# A helical minibinder against a Flavobacterium DUF6934 protein

The starting design is a 63-residue minibinder that rests its second and third helices against a DUF6934 family protein from an unclassified Flavobacterium.

Starting design: MLEELRSMISKIKNGDGVTDREIIDVLSRGYRQAVSEIVKGSSKELINEYISLVTELKQLYLN

Target: MNFSIYKLYPNDDFTVFQFVSLGSKGQILKVIRFYPTSNPKVYNLGLADVRYVDEKEGVITVDDQRVSNNGDIEKIMRTVASSICIFGQHYPDIFVLFGSGSPVRRRLYRMIMQKYFVEISKTFILFGAKRQDDGKIVNVPFCFNVNGDGFFIKFNI

Along binder helix 2, Asp20 forms a salt bridge with target Lys41, Leu27 meets target Phe95, and Tyr31 lies against target Ser121 and Ile125. On helix 3, Lys58 reaches across target Phe95, Phe127 and Phe152, while Tyr61 and Leu62 hold the loop around target Asn39 and Lys41.

Every structure and binding effect described here is predicted by computation, not measured. Each mutant is made from, and compared with, the current lead, meaning the best design so far.

## The end of helix 3 and its neighbours

What happens when binder Asp20 goes to Glu, Ile38 to Pro, Gln59 to Leu and Leu62 to Glu?

Prediction: The modelled interaction gets much weaker, and no reliable pose emerges. Proline may disrupt helix 2, and Glu62 puts a charge where leucine lay against target Val42 and Phe152. Neither explanation can be separated from the other swaps.

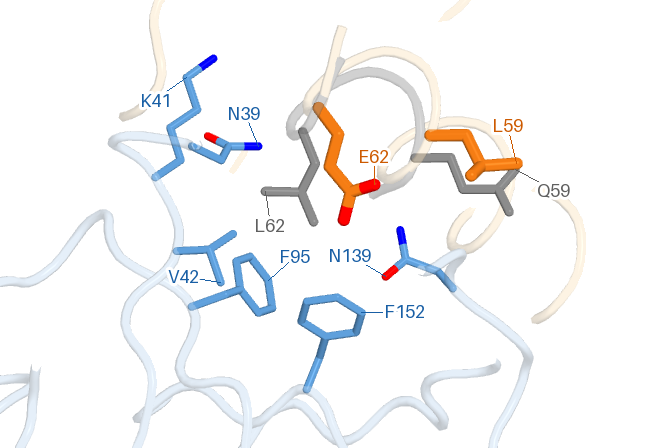
Leu62 to Glu and Gln59 to Leu, overlaid on the earlier pose near target Val42, Asn139 and Phe152, with old side chains gray, new ones orange and target residues blue. Each close-up shows one of several predicted models, with close polar atoms joined by dashes; some don't hold up in repeat predictions, and the text doesn't count them.

How does the binder fare with Gln59 to Glu and Leu62 to Trp?

Prediction: Predicted binding is greatly reduced. The binder has no clear placement. Tryptophan is hydrophobic but may be too bulky for leucine's spot, although the new charge at 59 could also be responsible.

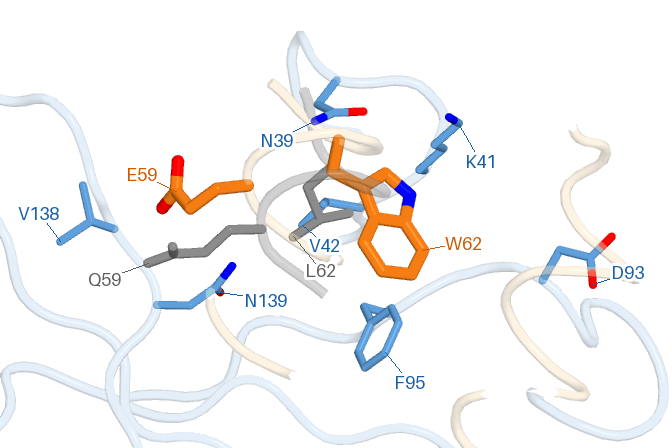
Leu62 to Trp and Gln59 to Glu, overlaid near target Asn39, Val42 and Asn139.

What follows from Leu27 to Val together with Tyr61 to Gln?

Prediction: The pair is predicted to impair binding severely, leaving the pose uncertain. Both original side chains touch target Phe95, so shortening one and removing the other's ring plausibly uncovers that aromatic residue.

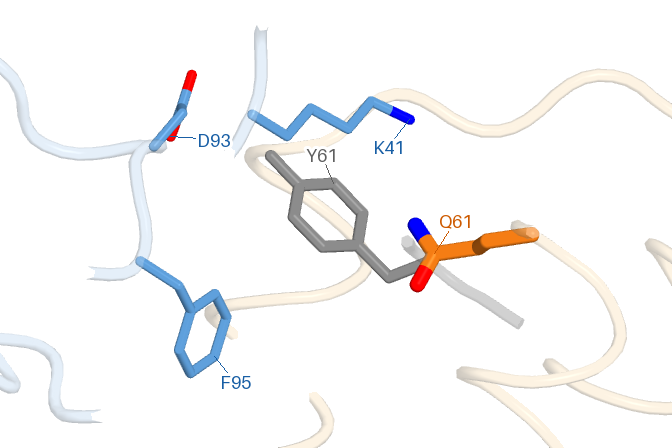
Tyr61 to Gln, overlaid near target Lys41, Asp93 and Phe95.

What about Leu27 to Glu, Ser28 to Asn, Ile51 to Phe and Gln59 to Glu?

Prediction: Predicted binding is far weaker, with no dependable complex. Glutamate is a poor partner for target Phe95, and a ring at binder position 51 may crowd target Pro141, Cys143 and Phe144. Any of the four swaps could contribute.

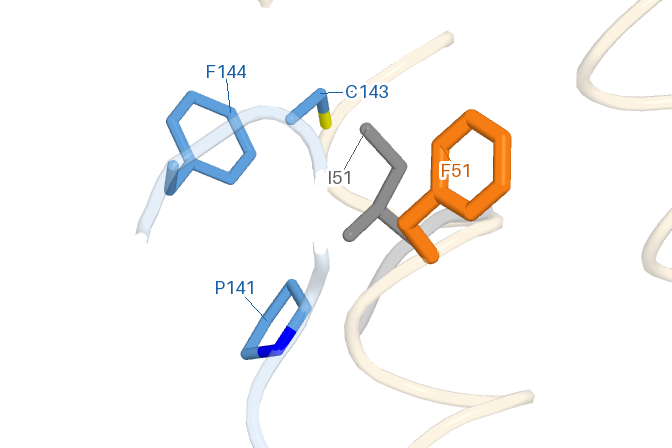
Ile51 to Phe, overlaid near target Pro141, Cys143 and Phe144.

## Along helix 2

What does Ile24 to Glu do on its own?

Prediction: This swap sharply reduces predicted binding, and the binder no longer settles in one place. Ile24 lies against target Lys154, which might seem to invite an acid. Lysine also has a long hydrocarbon stem, however, and nonpolar contact with it may be what matters. Nearby target Asp93 could also repel glutamate.

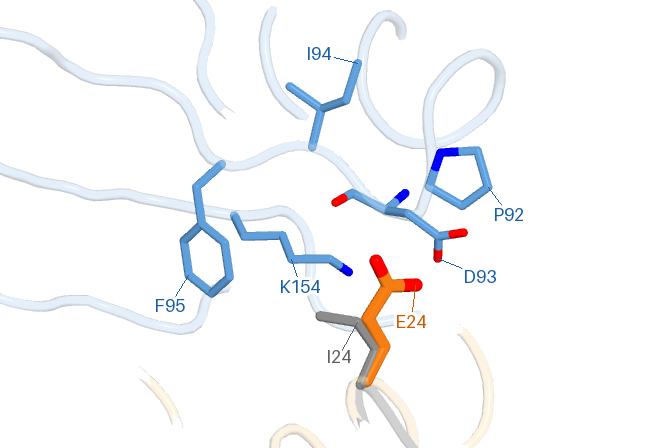
Ile24 to Glu, overlaid near target Asp93, Phe95 and Lys154.

How do Ile24 to Arg and Val35 to Ser compare with the current lead?

Prediction: The modelled interaction is much weaker and its geometry unresolved. Arginine would bring a like charge toward target Lys154, while serine offers less surface than valine to target Ser121. Both mutants at 24 fit a preference for a nonpolar residue, though this one does not isolate it.

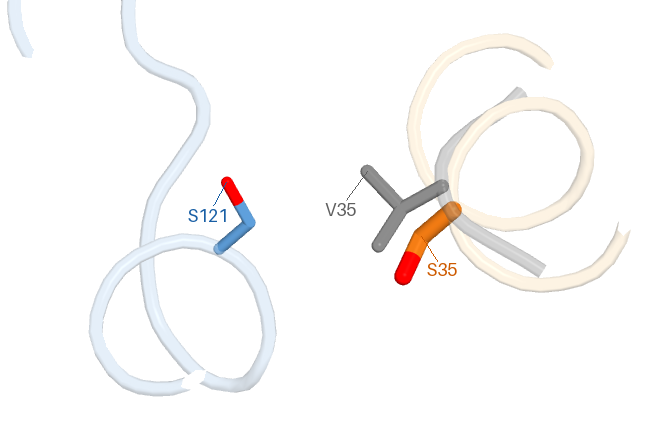
Val35 to Ser, overlaid near target Ser121.

What is the effect of Ile38 to Lys?

Prediction: Predicted binding is improved, and this mutant becomes the current lead. Ile38 has no consistent partner, and Lys38 only grazes target Phe144. Elsewhere, binder Arg21 gains a salt bridge with target Asp93 and binder Thr55 meets target Val140, while binder Ile51 and Leu62 lose target Phe144 and Val42, respectively. The benefit may come from a small shift in how the binder sits.

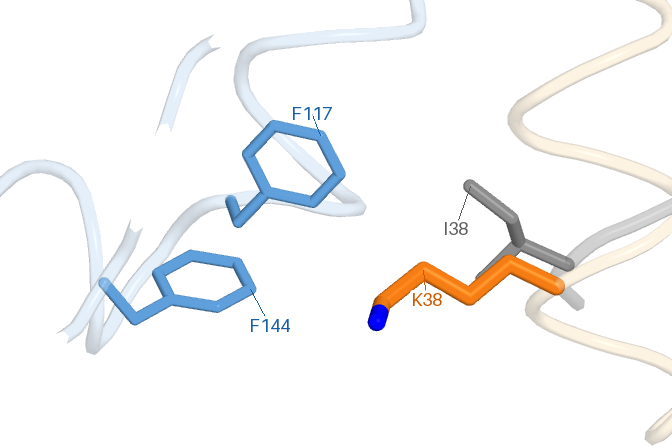
Ile38 to Lys, with target Phe117 and Phe144.

## The aromatic patch and its rim

With Lys38 carried forward, what does Lys58 to Leu do?

Prediction: The swap is predicted to impair binding greatly. Leucine keeps target Phe127 and Asn139 but misses target Phe95 and Phe152, which the longer lysine reaches. Binder Leu27, Arg32 and Val39 also lose contacts, although Ile24 picks up target Asp93. In this background, the shorter side chain seems to unsettle both helices.

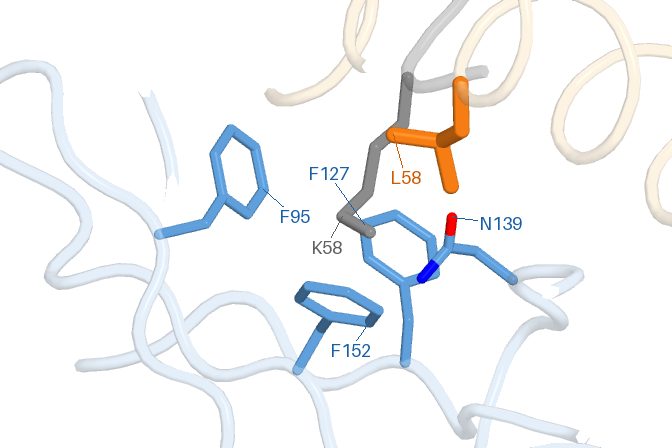
Lys58 to Leu, with target Phe95, Phe127, Asn139 and Phe152.

What comes of Leu27 to Ile plus Ser28 to Leu?

Prediction: Predicted binding is much weaker, and no trustworthy pose remains. Leucine cannot make serine's side-chain hydrogen bond to target Asn156, and isoleucine's branching may fit target Phe95 less well.

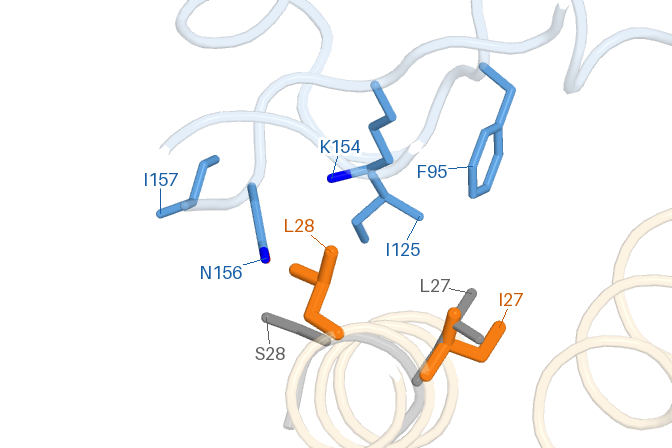
Ser28 to Leu and Leu27 to Ile, overlaid near target Phe95, Ile125 and Asn156.

How does the current lead respond to Arg32 to Leu?

Prediction: Its modelled interaction gets far weaker, with no definite placement. Arg32 donates a hydrogen bond to the backbone of target Asn156. Leucine cannot, which suggests that this edge needs a polar side chain.

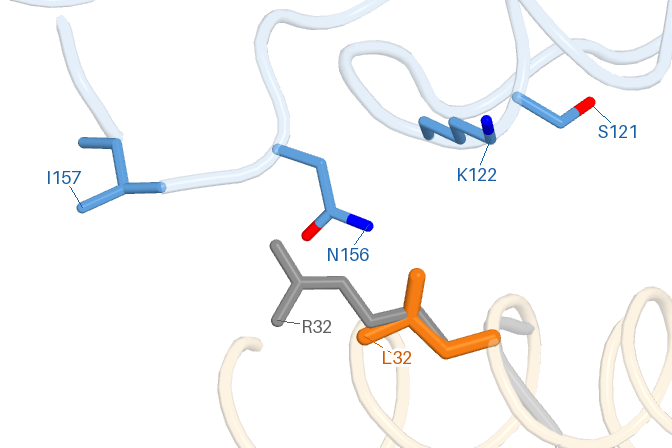
Arg32 to Leu, overlaid near target Ser121, Lys122 and Asn156.

What changes with Ile51 to Met?

Prediction: Predicted binding is reduced. Isoleucine rests against target Pro141, whereas methionine only brushes it, perhaps because the flexible chain fits less snugly.

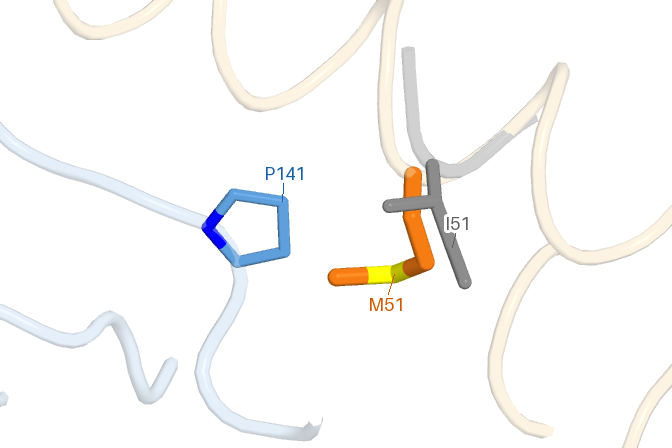
Ile51 to Met, with target Pro141.

What results from Lys38 to Arg and Tyr61 to Phe?

Prediction: Together they make predicted binding much weaker. Tyr61 touches target Lys41 and Phe95 and hydrogen-bonds to the backbone of target Asp93, but Phe61 keeps no stable contact. Arg38 engages target Ile60, outside the original site, which suggests a displaced binder. Losing the tyrosine hydroxyl is a plausible cause, though arginine may share the blame.

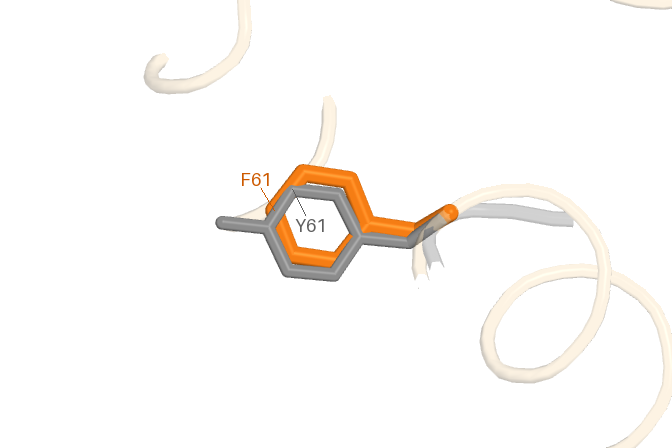
Tyr61 to Phe, with the old binder overlaid on the new pose and no target residue near enough to draw.

What does Arg21 to Thr do?

Prediction: A large loss of binding is predicted, and the pose becomes unreliable. Threonine is short and neutral, so the missing salt bridge to target Asp93 is the likely explanation.

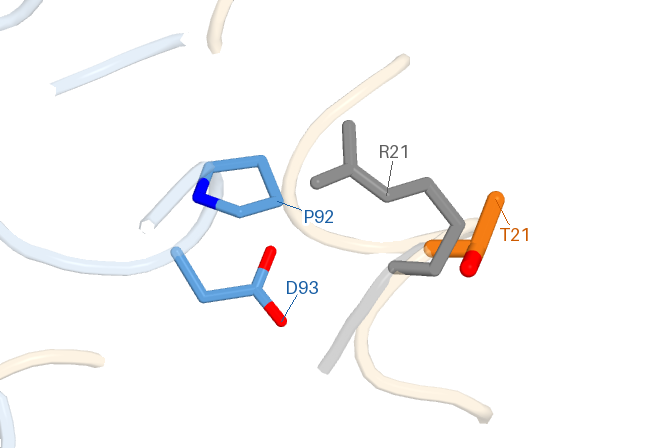
Arg21 to Thr, overlaid near target Pro92 and Asp93.

How do Arg32 to Gln, Ile51 to Met, Lys58 to Leu and Gln59 to Phe behave together?

Prediction: The modelled interaction gets stronger, and all four swaps enter the current lead. Gln32 hydrogen-bonds to the backbone of target Ser121 in place of target Asn156. Phe59 trades hydrogen bonds with target Asn139 for nonpolar contact with target Val138. Leu58 touches target Phe95 this time, along with target Phe127 and Asn139, while Met51 has no lasting partner.

Met51 and Leu58 each reduce predicted binding alone, so their companions apparently offset or alter those effects. No single swap can take the credit.

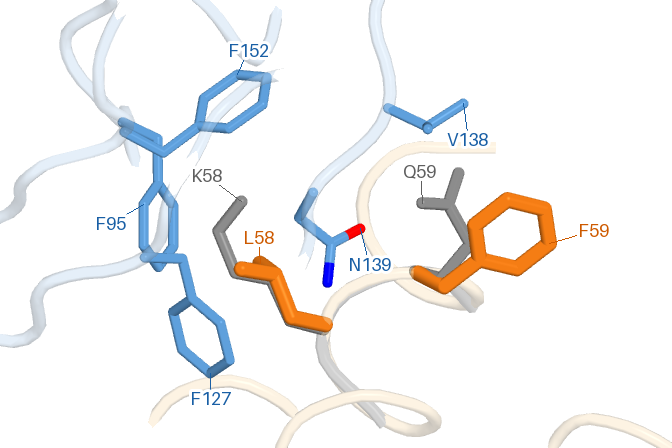
Lys58 to Leu and Gln59 to Phe, with target Phe95, Phe127, Val138 and Asn139.

## The middle of helix 2 and the adjoining helix 3 face

From this lead, what follows Ser28 to Gly, Tyr31 to Trp, Val54 to Lys and Leu62 to Phe?

Prediction: Predicted binding is heavily reduced, without a convincing pose. Glycine removes the hydroxyl that can bond to target Asn156, and lysine brings charge to where Val54 meets target Phe127. The larger side chains at 31 and 62 may also fit poorly.

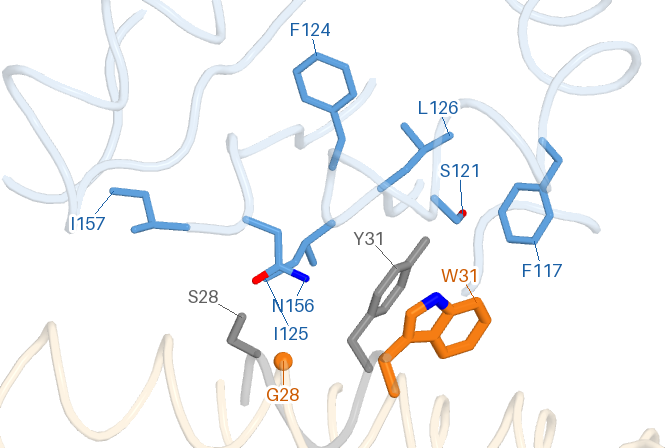
Tyr31 to Trp and Ser28 to Gly, overlaid near target Ser121, Ile125, Leu126 and Asn156.

What about Ser28 to Gln with Tyr31 to Thr?

Prediction: These swaps are predicted to impair binding strongly. Gln28 touches target Asn156 without a hydrogen bond. Thr31 retains target Phe127 but loses tyrosine's contacts with target Ser121, Ile125 and Leu126. Binder Gln32, Thr55 and Phe59 lose contacts too, and gains at Ile24 and Leu27 apparently do not compensate.

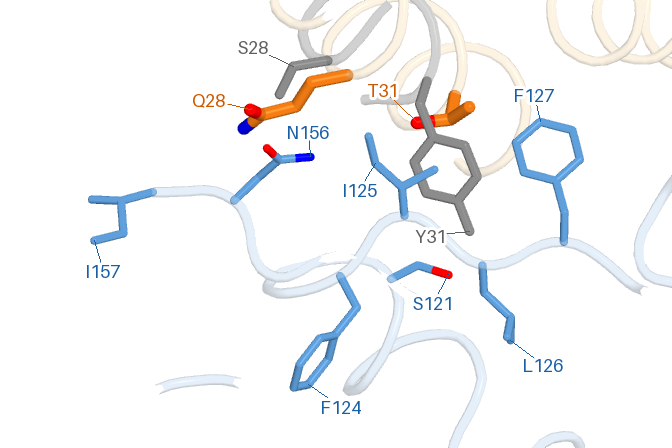
Tyr31 to Thr and Ser28 to Gln, with target Ser121, Ile125, Phe127 and Asn156.

How does a mutant with Arg21 to Lys, Ser28 to Thr, Phe59 to Trp and Leu62 to Val fare?

Prediction: Its modelled interaction is far weaker. Lys21 hardly reaches target Asp93, Thr28 loses the hydrogen bond to target Asn156, and Trp59 only skims target Val138 and Asn139. Val62 meets target Val42 instead of Phe152, and binder Gln32 loses its bond to target Ser121. Each swap preserves chemical class, so length and shape seem to matter as well.

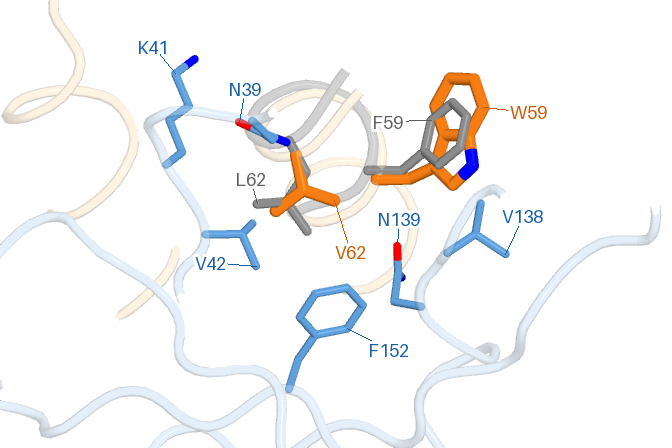
Leu62 to Val and Phe59 to Trp, with target Val42, Val138, Asn139 and Phe152.

What happens with Lys38 to Ile and Phe59 to Tyr?

Prediction: Predicted binding is stronger, and both swaps are kept. Binder position 38 makes only glancing contact with target Phe117 either way. Tyr59 stays against target Val138 and adds a hydrogen bond from its own backbone to target Asn139. That may reflect better seating of helix 3, but the contacts show no role for the new hydroxyl, and neither swap is isolated.

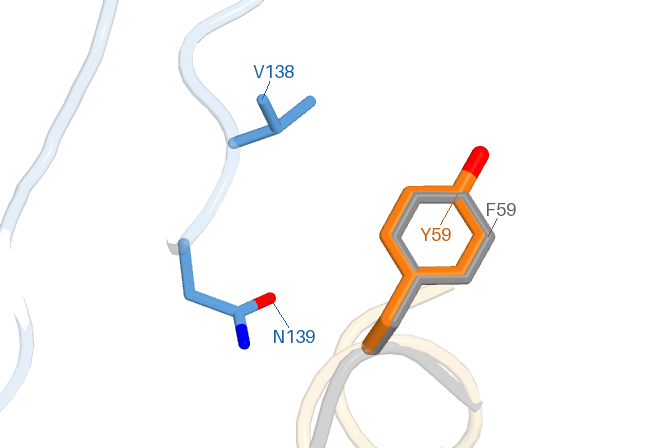
Phe59 to Tyr, with target Val138 and Asn139.

## The whole interface

This last mutant is the best design overall, with far stronger predicted binding than the start. It carries Arg32 to Gln, Ile51 to Met, Lys58 to Leu and Gln59 to Tyr, while position 38 is back to isoleucine.

Final design: MLEELRSMISKIKNGDGVTDREIIDVLSRGYQQAVSEIVKGSSKELINEYMSLVTELLYLYLN

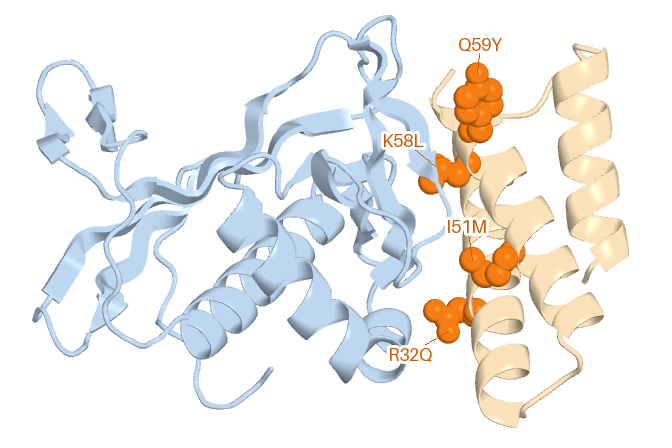
The final complex, with the target pale blue, the binder pale orange and side chains that differ from the start as orange spheres.

The predictions favor a binder that covers target Phe95, Phe127 and Phe152 with well-fitted nonpolar surface, here from Leu27, Val54, Leu58 and Leu62. Leucine at 58 is favored only in combination with other swaps. Tyrosines suit binder positions 31 and 61, where they combine ring contact with hydrogen bonds to the target backbone, and position 59, beside target Val138.

Around that core, they favor arginine at 21 for target Asp93, nonpolar isoleucine at 24 for target Lys154, a small serine at 28 for target Asn156, and a hydrogen-bond donor at 32. They disfavor charge at 24 and leucine at 32. On the less certain evidence of combined swaps, they also argue against charge at 27, 54 or 62, bulky rings at 62, and replacing Tyr31 or Tyr61.